User: The target is an NF038129 family PEP-CTERM protein from the Telluria group.

Target sequence: MKRLSGVLALLFACATACAGPSYHVVVDTQAYAGQSGYLDFLILGQAAASPIHATLTGFSGIADDGGGAPIFLGDVGGSSTTGVVLGNAEGWNEFGQWTRFGGHIVFDVRLDVDPQPGAGNTLEVALLDRDLNFLRAAGDAIVFATLPGQDPVVTHTDDVRLPEAPAAALCVTGLALLGLARRRRA

Starting minibinder: MKVHKLPVEDKEKFEEFKDILNGSLDKYGVTVEFDEDMNIYFYYDDKEEDLLKRIIAKLKKREE

Predicted structure:
């Protein structure tokens, strides 16, 4: 291993700890138990918007009963099992995953925004019924509003939680355990 | 062939929607046209009705 790798390792550690915005999302769908429909992700692209990509991974709680085909429109690739990437290269970019509701739906979102100046863009996440109507009158369950060079503004309904990312939580837990161990030995 | 007319009250929103929608839905069977009075026309067949409902619902929410 070359000694020049020390700077690269520090950059990787910085990127991991200070990496671009990532979110661990928990959607409580208990209010809709017995219904099926779509978990729907949408980016509406504008010509002036900076390029963005939303990488969706770590899906759990999906209960696909075969009642609907996945929705893939526009700048979207992948699958709910391998990871989905939505961009804003087209006007309408949509991924919809069919599921039975009633449990907790969990996924991770990484937002990559080109740092060049440009208009902002949003990732909108909704729960839709089998007829593709919003399950909530307020519309989206969670919205990530992005701008280049700024942290996203995230808004969500009461049934959505954004706990700390698992890796960050492990780091915080490790520091706390080290602190307790020192106090006990002292 | 069905037609849905969506009038837009805010000129800034109309220009935003034109930017998003112009030509982007053609390959999915929804043709979108715009007139001088800030109306958006969607041309579609029965099989695209669910897609059109989502489009209209999203645009109305975004205009709020």
């Amino acid at each position: 291993m070359k000694r020049l790798s020390g700077v690269l390792a520090l950059l990787f550690a910085c990127a991991t700890a200070c990496a671009g915005p990532s979110y661990h999302v928990v959607v409580d769908t208990q209010a809709y138990a017995g219904q099926s429909g779509y978990l729907d992700f949408l980016i509406l692209g504008q010509a002036a918007a900076s390029p963005i990509h939303a990488t969706l991974t770590g899906f759990s709680g999906i209960a696909d009963d075969g009642g609907g085909a996945p929705i893939f429109l526009g700048d979207v690739g992948g699958s709910s099992t391998t990871g989905v990437v939505l961009g804003n290269a087209e006007g309408w970019n949509e991924f919809g995953q069919w599921t039975r509701f009633g449990g907790h739906i969990v996924f991770d979102v990484r937002l990559d925004v080109d740092p060049q100046p440009g208009a902002g863009n949003t990732l909108e996440v909704a729960l839709l019924d089998r007829d593709l109507n919003f399950l909530r009158a307020a519309g989206d369950a969670i919205v990530f509003a992005t701008l280049p060079g700024q942290d996203p503004v995230v808004t969500h309904t009461d049934d959505v939680r954004l706990p700390e990312a698992p890796a960050a939580a492990l780091c915080v837990t490790g520091l706390a355990l080290l602190g307790l161990a020192r106090r006990r030995r002292a | 062939m069905k037609v849905h007319k969506l009038p837009v009250e805010d000129k800034e929103k109309f220009e935003e929607f034109k930017d998003i929608l112009n030509g982007s839905l053609d390959k999915y069977g929804v043709t979108v046209e715009f007139d001088e009075d800030m109306n958006i026309y969607f041309y579609y067949d029965d099989k695209e009705e669910d897609l059109l409902k989502r489009i209209i619902a999203k645009l109305k929410k975004r205009e709020e």

Model: All structures and binding effects here are model predictions, so experiments might show something different.

User: How does Y28I in the binder change affinity for the target?

Model: It probably lowers it a great deal. Tyr28, in a binder loop, rests against the target's Leu73 and hydrogen-bonds to the backbone of Gly74. Isoleucine still reaches Leu73 but has no hydroxyl, and the lost bond is a likely cause. The binder's Leu21 also comes away from target Trp92. The starting design remains the template, the best design so far, on which each step builds.

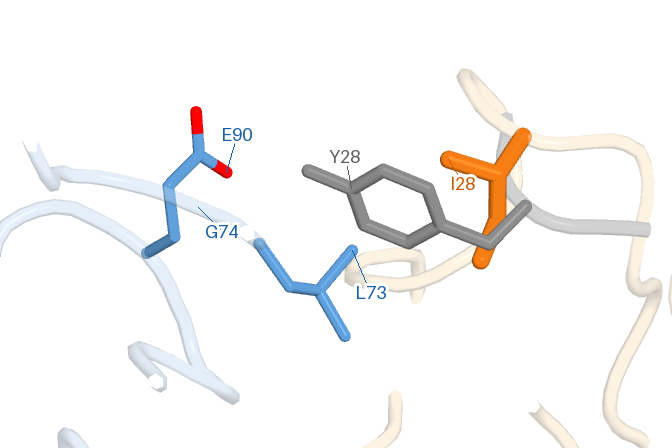
Y28I, with the old side chain in gray, the new one in orange, and target Leu73, Gly74 and Glu90 in blue. Here and below, any dashes link polar atoms that lie close in one sampled model; only those that persist from model to model count as bonds in the text.

User: Do K27L and R62Q together improve binding?

Model: No, they are predicted to make it worse. Loop residue Lys27 forms a salt bridge with target Glu90, while Arg62 in helix 2 pairs with target Glu124 and lies against Leu44. The neutral replacements lose these bridges: Leu27 finds no lasting contact, and Gln62 only grazes the old partners. Losing positive charge beside acidic residues plausibly hurts, though this step cannot separate the mutations.

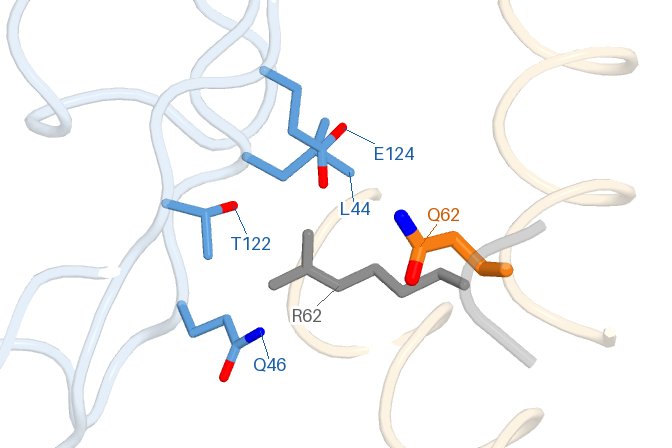
R62Q beside target Leu44, Gln46, Thr122 and Glu124.

User: Describe the binding consequence of R54Q with K61E.

Model: A predicted decline. In helix 2, Arg54 forms a salt bridge with target Glu94 and stretches across Ile71, Leu128 and Leu132. Glutamine manages only a hydrogen bond to Glu94 and contact with Leu132. On the same helix, Lys61 touches target Phe134 and Gly139 and bonds to the Ala137 backbone. Glu61 keeps Gly139 and bonds to the Asp140 backbone instead, but its negative charge sits near target Glu124 and Asp140, which probably repel it.

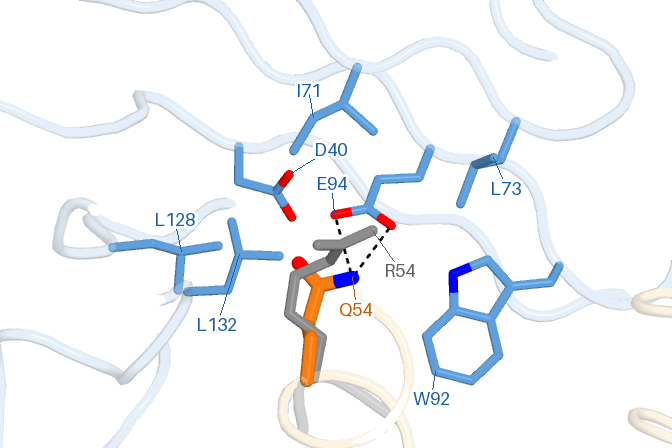
R54Q among target Ile71, Glu94, Leu128 and Leu132.

User: How do L21N, R54Q and R62I change affinity?

Model: They probably lower it sharply. In the template, Leu21 of helix 1 leans on target Trp92, while Arg54 and Arg62 pair with target Glu94 and Glu124. The variant cannot be placed reliably on the target, so there are no new contacts to explain the result. Removing a hydrophobic side chain along with both charges may be too much.

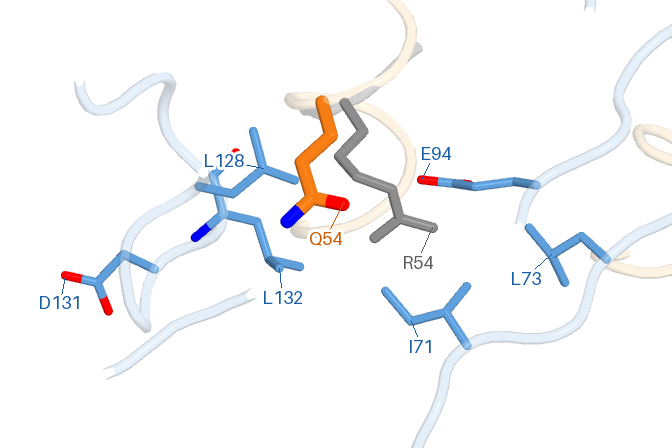
R54Q, with the variant laid onto the template's pose, near target Ile71, Glu94, Leu128 and Leu132.

User: Does L21P improve binding to the target?

Model: No, modelled binding gets worse. Proline gives up leucine's contact with target Trp92 and meets Gly91 instead. Its binder neighbors adjust: Ser24 gains contacts with target Glu90 and Gly91, while Ile20 leaves target Gln46. Proline lacks a backbone amide hydrogen, so it may also strain helix 1.

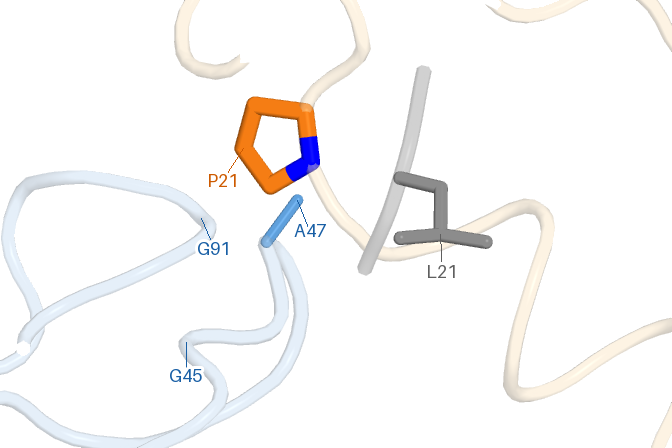
L21P, with the old binder laid onto the new pose, near target Gly45, Ala47 and Gly91.

User: Briefly, what is the binding consequence of R62A?

Model: An expected decline. Alanine is too short to reach target Leu44 and has no charge to offer Glu124. Other contacts stay as they were, which suggests that the long, positive side chain at binder position 62 matters in its own right.

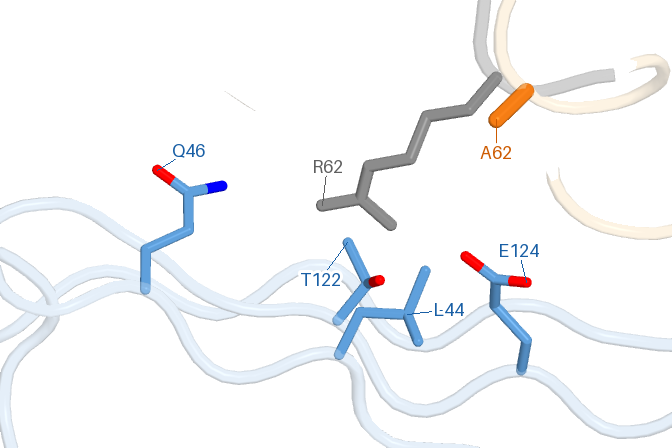
R62A with target Leu44, Gln46, Thr122 and Glu124.

User: How does L21V change affinity?

Model: It probably lowers it. Valine is hydrophobic but shorter than leucine, and it has no stable contact with target Trp92. The adjacent Ile20 also loses target Gln46 and Gly91. Hydrophobicity alone seems insufficient here; reach, and valine's weaker preference for helices, may both matter.

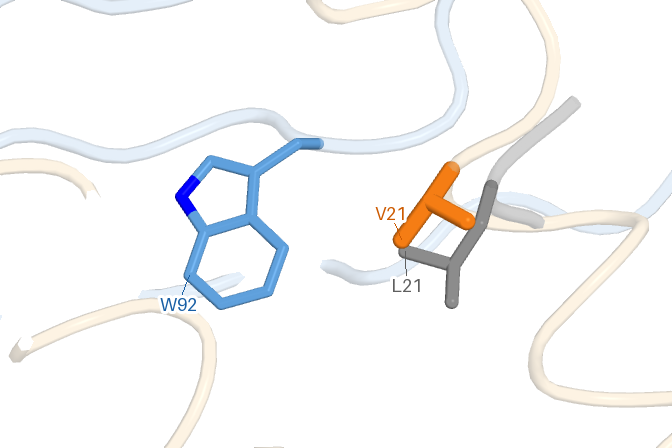
L21V next to target Trp92.

User: Does R62K improve binding?

Model: Yes, according to the prediction. Like arginine, lysine lays its carbon chain against target Leu44 and forms a salt bridge with Glu124. That chemistry suits a hydrophobic spot beside an acid, but the unchanged contacts do not explain why lysine does better. This variant becomes the template.

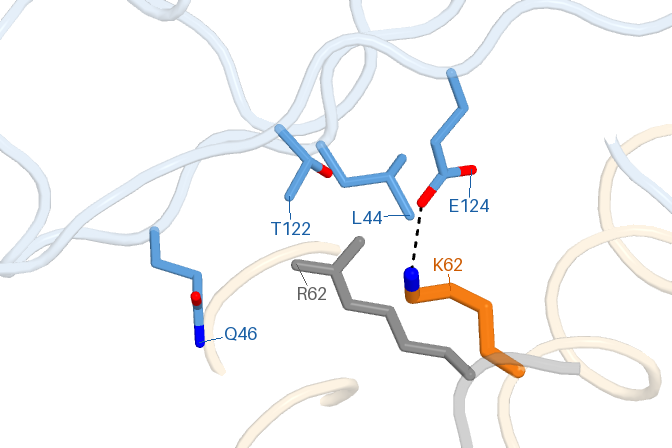
R62K alongside target Leu44, Gln46, Thr122 and Glu124.

User: Sum up the binding consequence of S24A.

Model: A computed decline. Ser24, in a binder loop, only brushes target Gly91 and Trp92, and alanine sits just as lightly against them and Glu90. These contacts say little about the cause. The serine hydroxyl might help shape the loop.

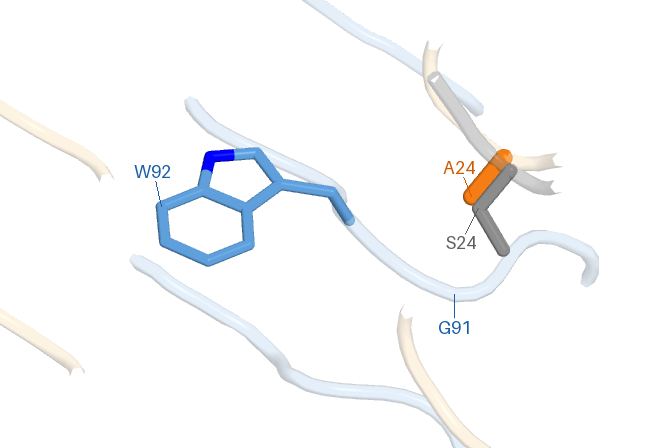
S24A near target Gly91 and Trp92.

User: How do E16Q, D19Q and Y28R change affinity?

Model: They probably lower it substantially. In helix 1, Glu16 rests on target Gln46, and Asp19 contacts Gln46 and Ala47, hydrogen-bonding to the latter's backbone. Both new glutamines merely skim that target loop. Arg28 keeps target Leu73 but loses tyrosine's bond to Gly74, and the binder's Lys61 leaves target Phe134. The lost backbone bonds are plausible causes, with no single mutation isolated.

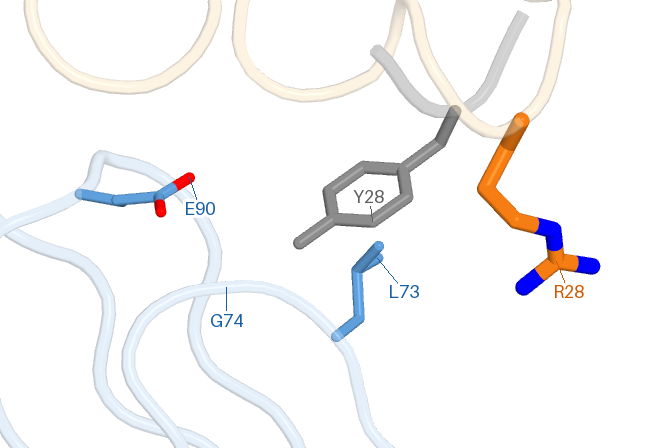
Y28R with target Leu73, Gly74 and Glu90.

User: Does combining D19H, Y28M and I55F improve binding?

Model: No, it is predicted to make binding far worse. The mutations replace Asp19 and Tyr28, which bond to the target's backbone, and enlarge Ile55, which sits in helix 2 against target Trp92. No trustworthy bound arrangement emerges, so what the new side chains do is unknown.

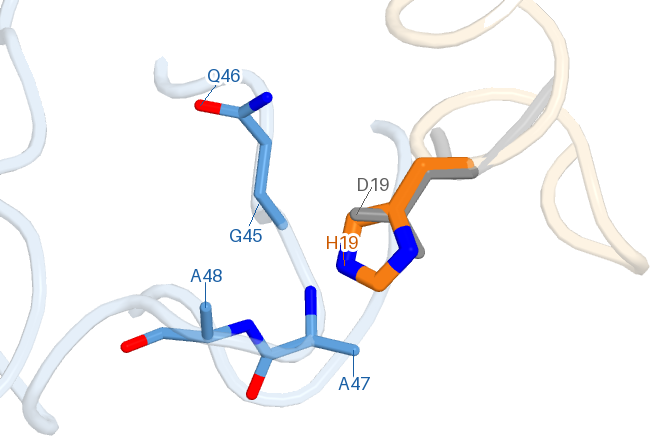
D19H, with the variant laid onto the template's pose, beside target Gly45, Gln46, Ala47 and Ala48.

User: In short, what is the binding consequence of D19Y, I20H and Y28L?

Model: A large predicted decline. Tyr19 lies along target Gly45, Gln46 and Ala47 without aspartate's backbone bond. Ile20 in helix 1 nestles among target Leu44, Gln46 and Gly91; histidine keeps only Leu44 and adds a bond to the Gly45 backbone. Leu28 touches target Leu73 but loses the Gly74 bond. Elsewhere, the binder's Leu25, Lys27 and Asp50 lose target Trp92, Glu90 and Leu132, respectively. The new contacts apparently cannot offset such widespread loosening.

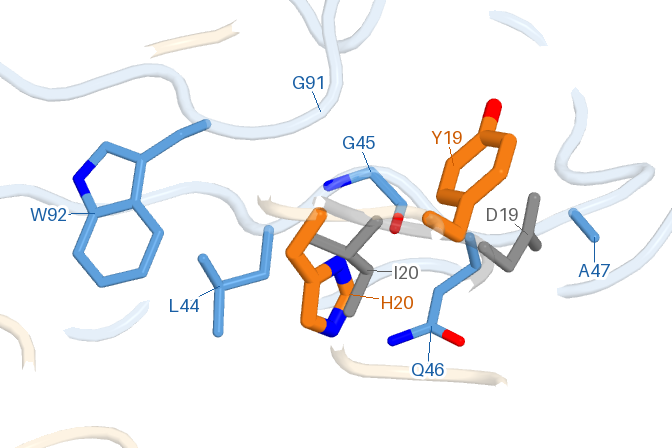
I20H and D19Y among target Leu44, Gly45, Gln46, Ala47 and Gly91.

User: How do R54Q and I55Q change affinity?

Model: They probably lower it greatly. Gln54 still touches target Leu128 and Leu132, but it loses Ile71 and trades the Glu94 salt bridge for a hydrogen bond. Gln55 stays against target Trp92, where a polar amide probably suits the ring less well than isoleucine's hydrocarbon. Either mutation, or both, could be responsible.

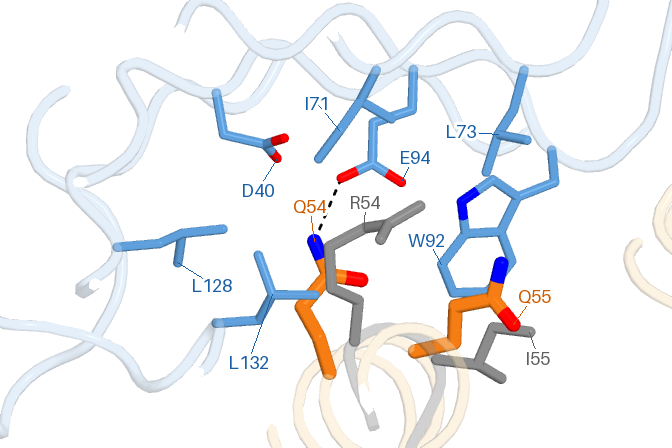
R54Q and I55Q with target Ile71, Trp92, Glu94, Leu128 and Leu132.

User: Does I55F alone improve binding?

Model: No, it is expected to weaken it. Phenylalanine keeps target Trp92 and also reaches Leu73, and the binder's Leu59 now meets Trp92. However, Asp50 loses target Leu132, and Arg54 no longer lies snugly against target Glu94. The bulkier ring may nudge helix 2, gaining local contact at the expense of the fit nearby.

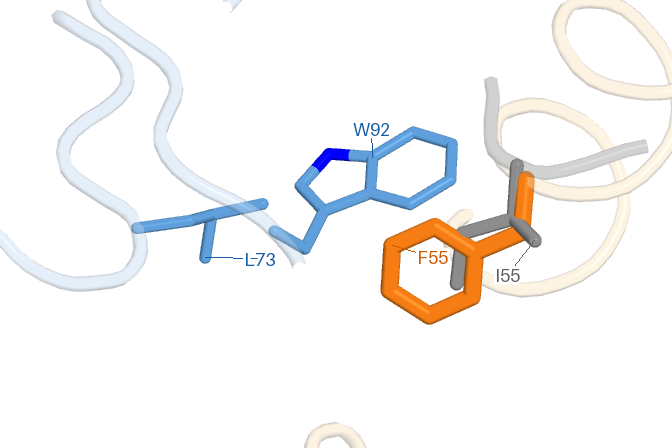
I55F beside target Leu73 and Trp92.

User: Give the binding consequence of K62L.

Model: A modelled decline. The template's Lys62 engages target Leu44 and Glu124, whereas leucine hardly reaches either and cannot form a salt bridge. As with alanine, the result suggests that this position needs length and a positive tip.

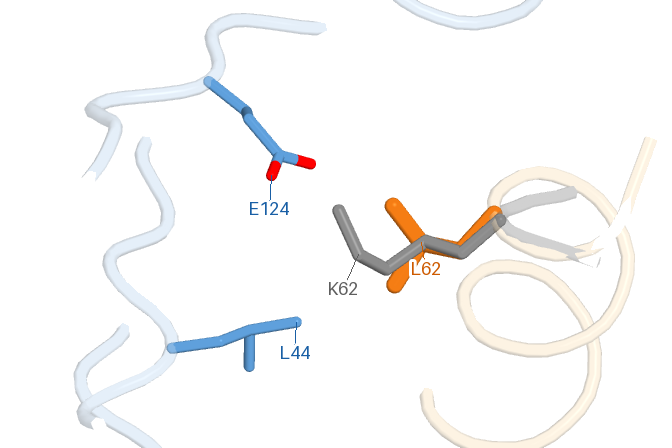
K62L next to target Leu44 and Glu124.

User: How does K61L change affinity?

Model: It probably lowers it. Leucine preserves lysine's contact with target Phe134 but loses Gly139 and the hydrogen bond to the Ala137 backbone. The binder's Arg54 also slips off target Leu128. Lysine's amino group seems to contribute something that hydrocarbon cannot. The template still carries only R62K.

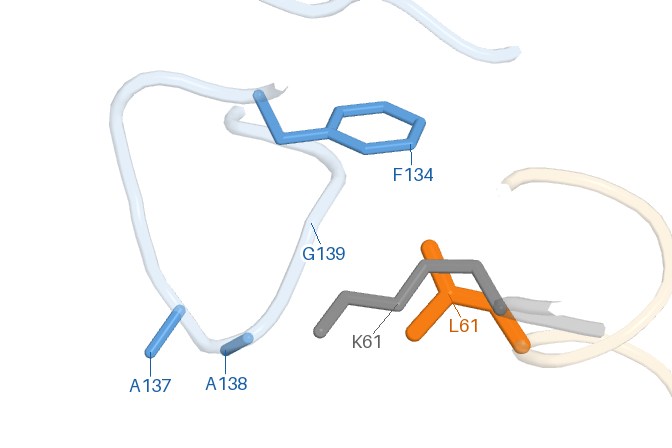
K61L with target Phe134, Ala137, Ala138 and Gly139.

User: Do L21M and K58H improve binding?

Model: Yes, predicted binding improves. Lys58 in helix 2 sits among target Leu42, Trp92 and Phe134 and pairs with Asp140. Histidine keeps those hydrophobic neighbors and exchanges the salt bridge for a hydrogen bond to target Asp40. The binder's Lys61 leaves target Ala137 to pair with Glu124 and touch Asp140, while its Lys53 reaches target Leu132. Met21 has only a glancing contact with Trp92, less than leucine's. A ring that can hydrogen-bond may suit the site around position 58, but neither mutation is tested alone. Both enter the template.

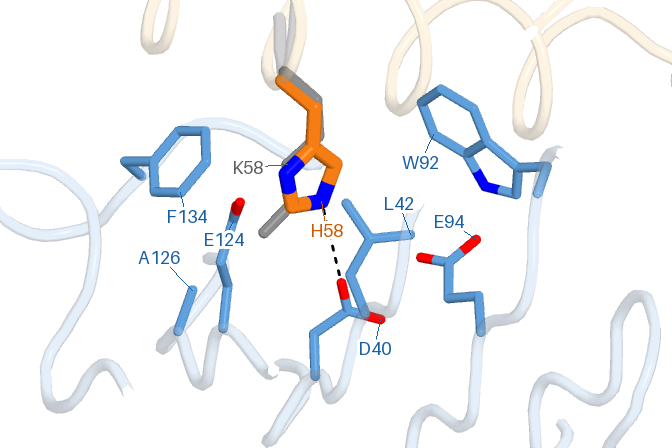
K58H among target Asp40, Leu42, Trp92 and Phe134.

User: What, briefly, is the binding consequence of M21L, E49I and A57L?

Model: A predicted improvement. Restoring Leu21 brings back the fuller contact with target Trp92. In helix 2, Leu57 keeps alanine's contact with target Phe134 and extends to Asn133, while position 49 stays off the target as either glutamate or isoleucine. The binder's Leu59 gains Trp92, although its Leu51 and Lys61 lose target Leu73 and Gly139. Better coverage of the aromatic residues may explain the gain, but it cannot be assigned to one mutation. All three are kept.

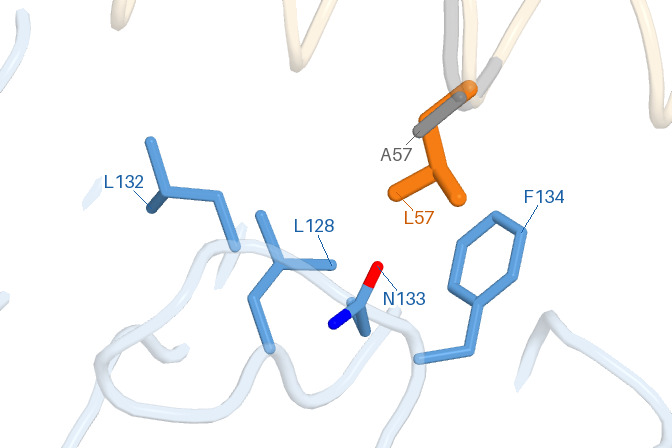
A57L beside target Leu128, Leu132, Asn133 and Phe134.

User: Which design is best overall?

Model: The one from that last step, which is predicted to bind far better than the start. It carries E49I, A57L, K58H and R62K, with position 21 back to leucine.

Final sequence: MKVHKLPVEDKEKFEEFKDILNGSLDKYGVTVEFDEDMNIYFYYDDKEIDLLKRIILHLKKKEE

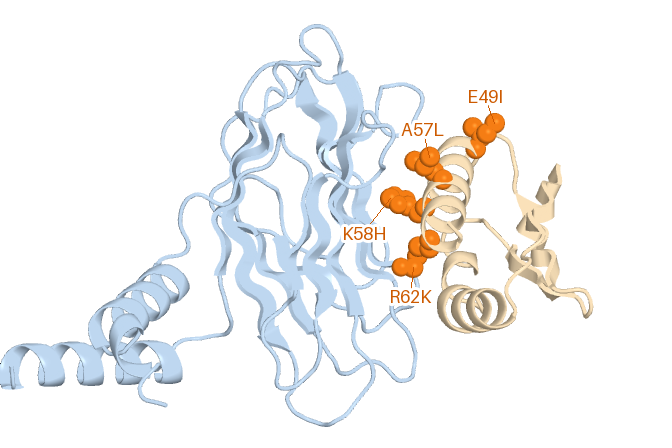
The final complex, with the target in pale blue, the binder in pale orange, and side chains that differ from the start as orange spheres.

User: What does this target want from a binder?

Model: The predictions favor hydrophobic cover for target Trp92, supplied by the binder's Leu21, Leu25, Ile55 and Leu59. The best design also sets Leu57 and His58 against target Phe134, with the histidine bonding to Asp40, though both arrive alongside other mutations.

Around this core, the predictions favor long, positive side chains facing the target's acids: Arg54 for Glu94, Lys61 for Glu124 and Asp140, Lys62 for Glu124 and, less certainly, Lys27 for Glu90. They also favor hydrogen bonds to the target's loop backbones, from Tyr28 to Gly74 and probably from Asp19 to Ala47, with the binder's Ile20 packed alongside.

The changes they disfavor are neutral residues at binder positions 61 and 62, valine or proline at 21, alanine at 24, phenylalanine at 55, and replacing Tyr28. Glutamine at 54 or 55 and glutamate at 61 also look worth avoiding, although that evidence comes only from combined mutations.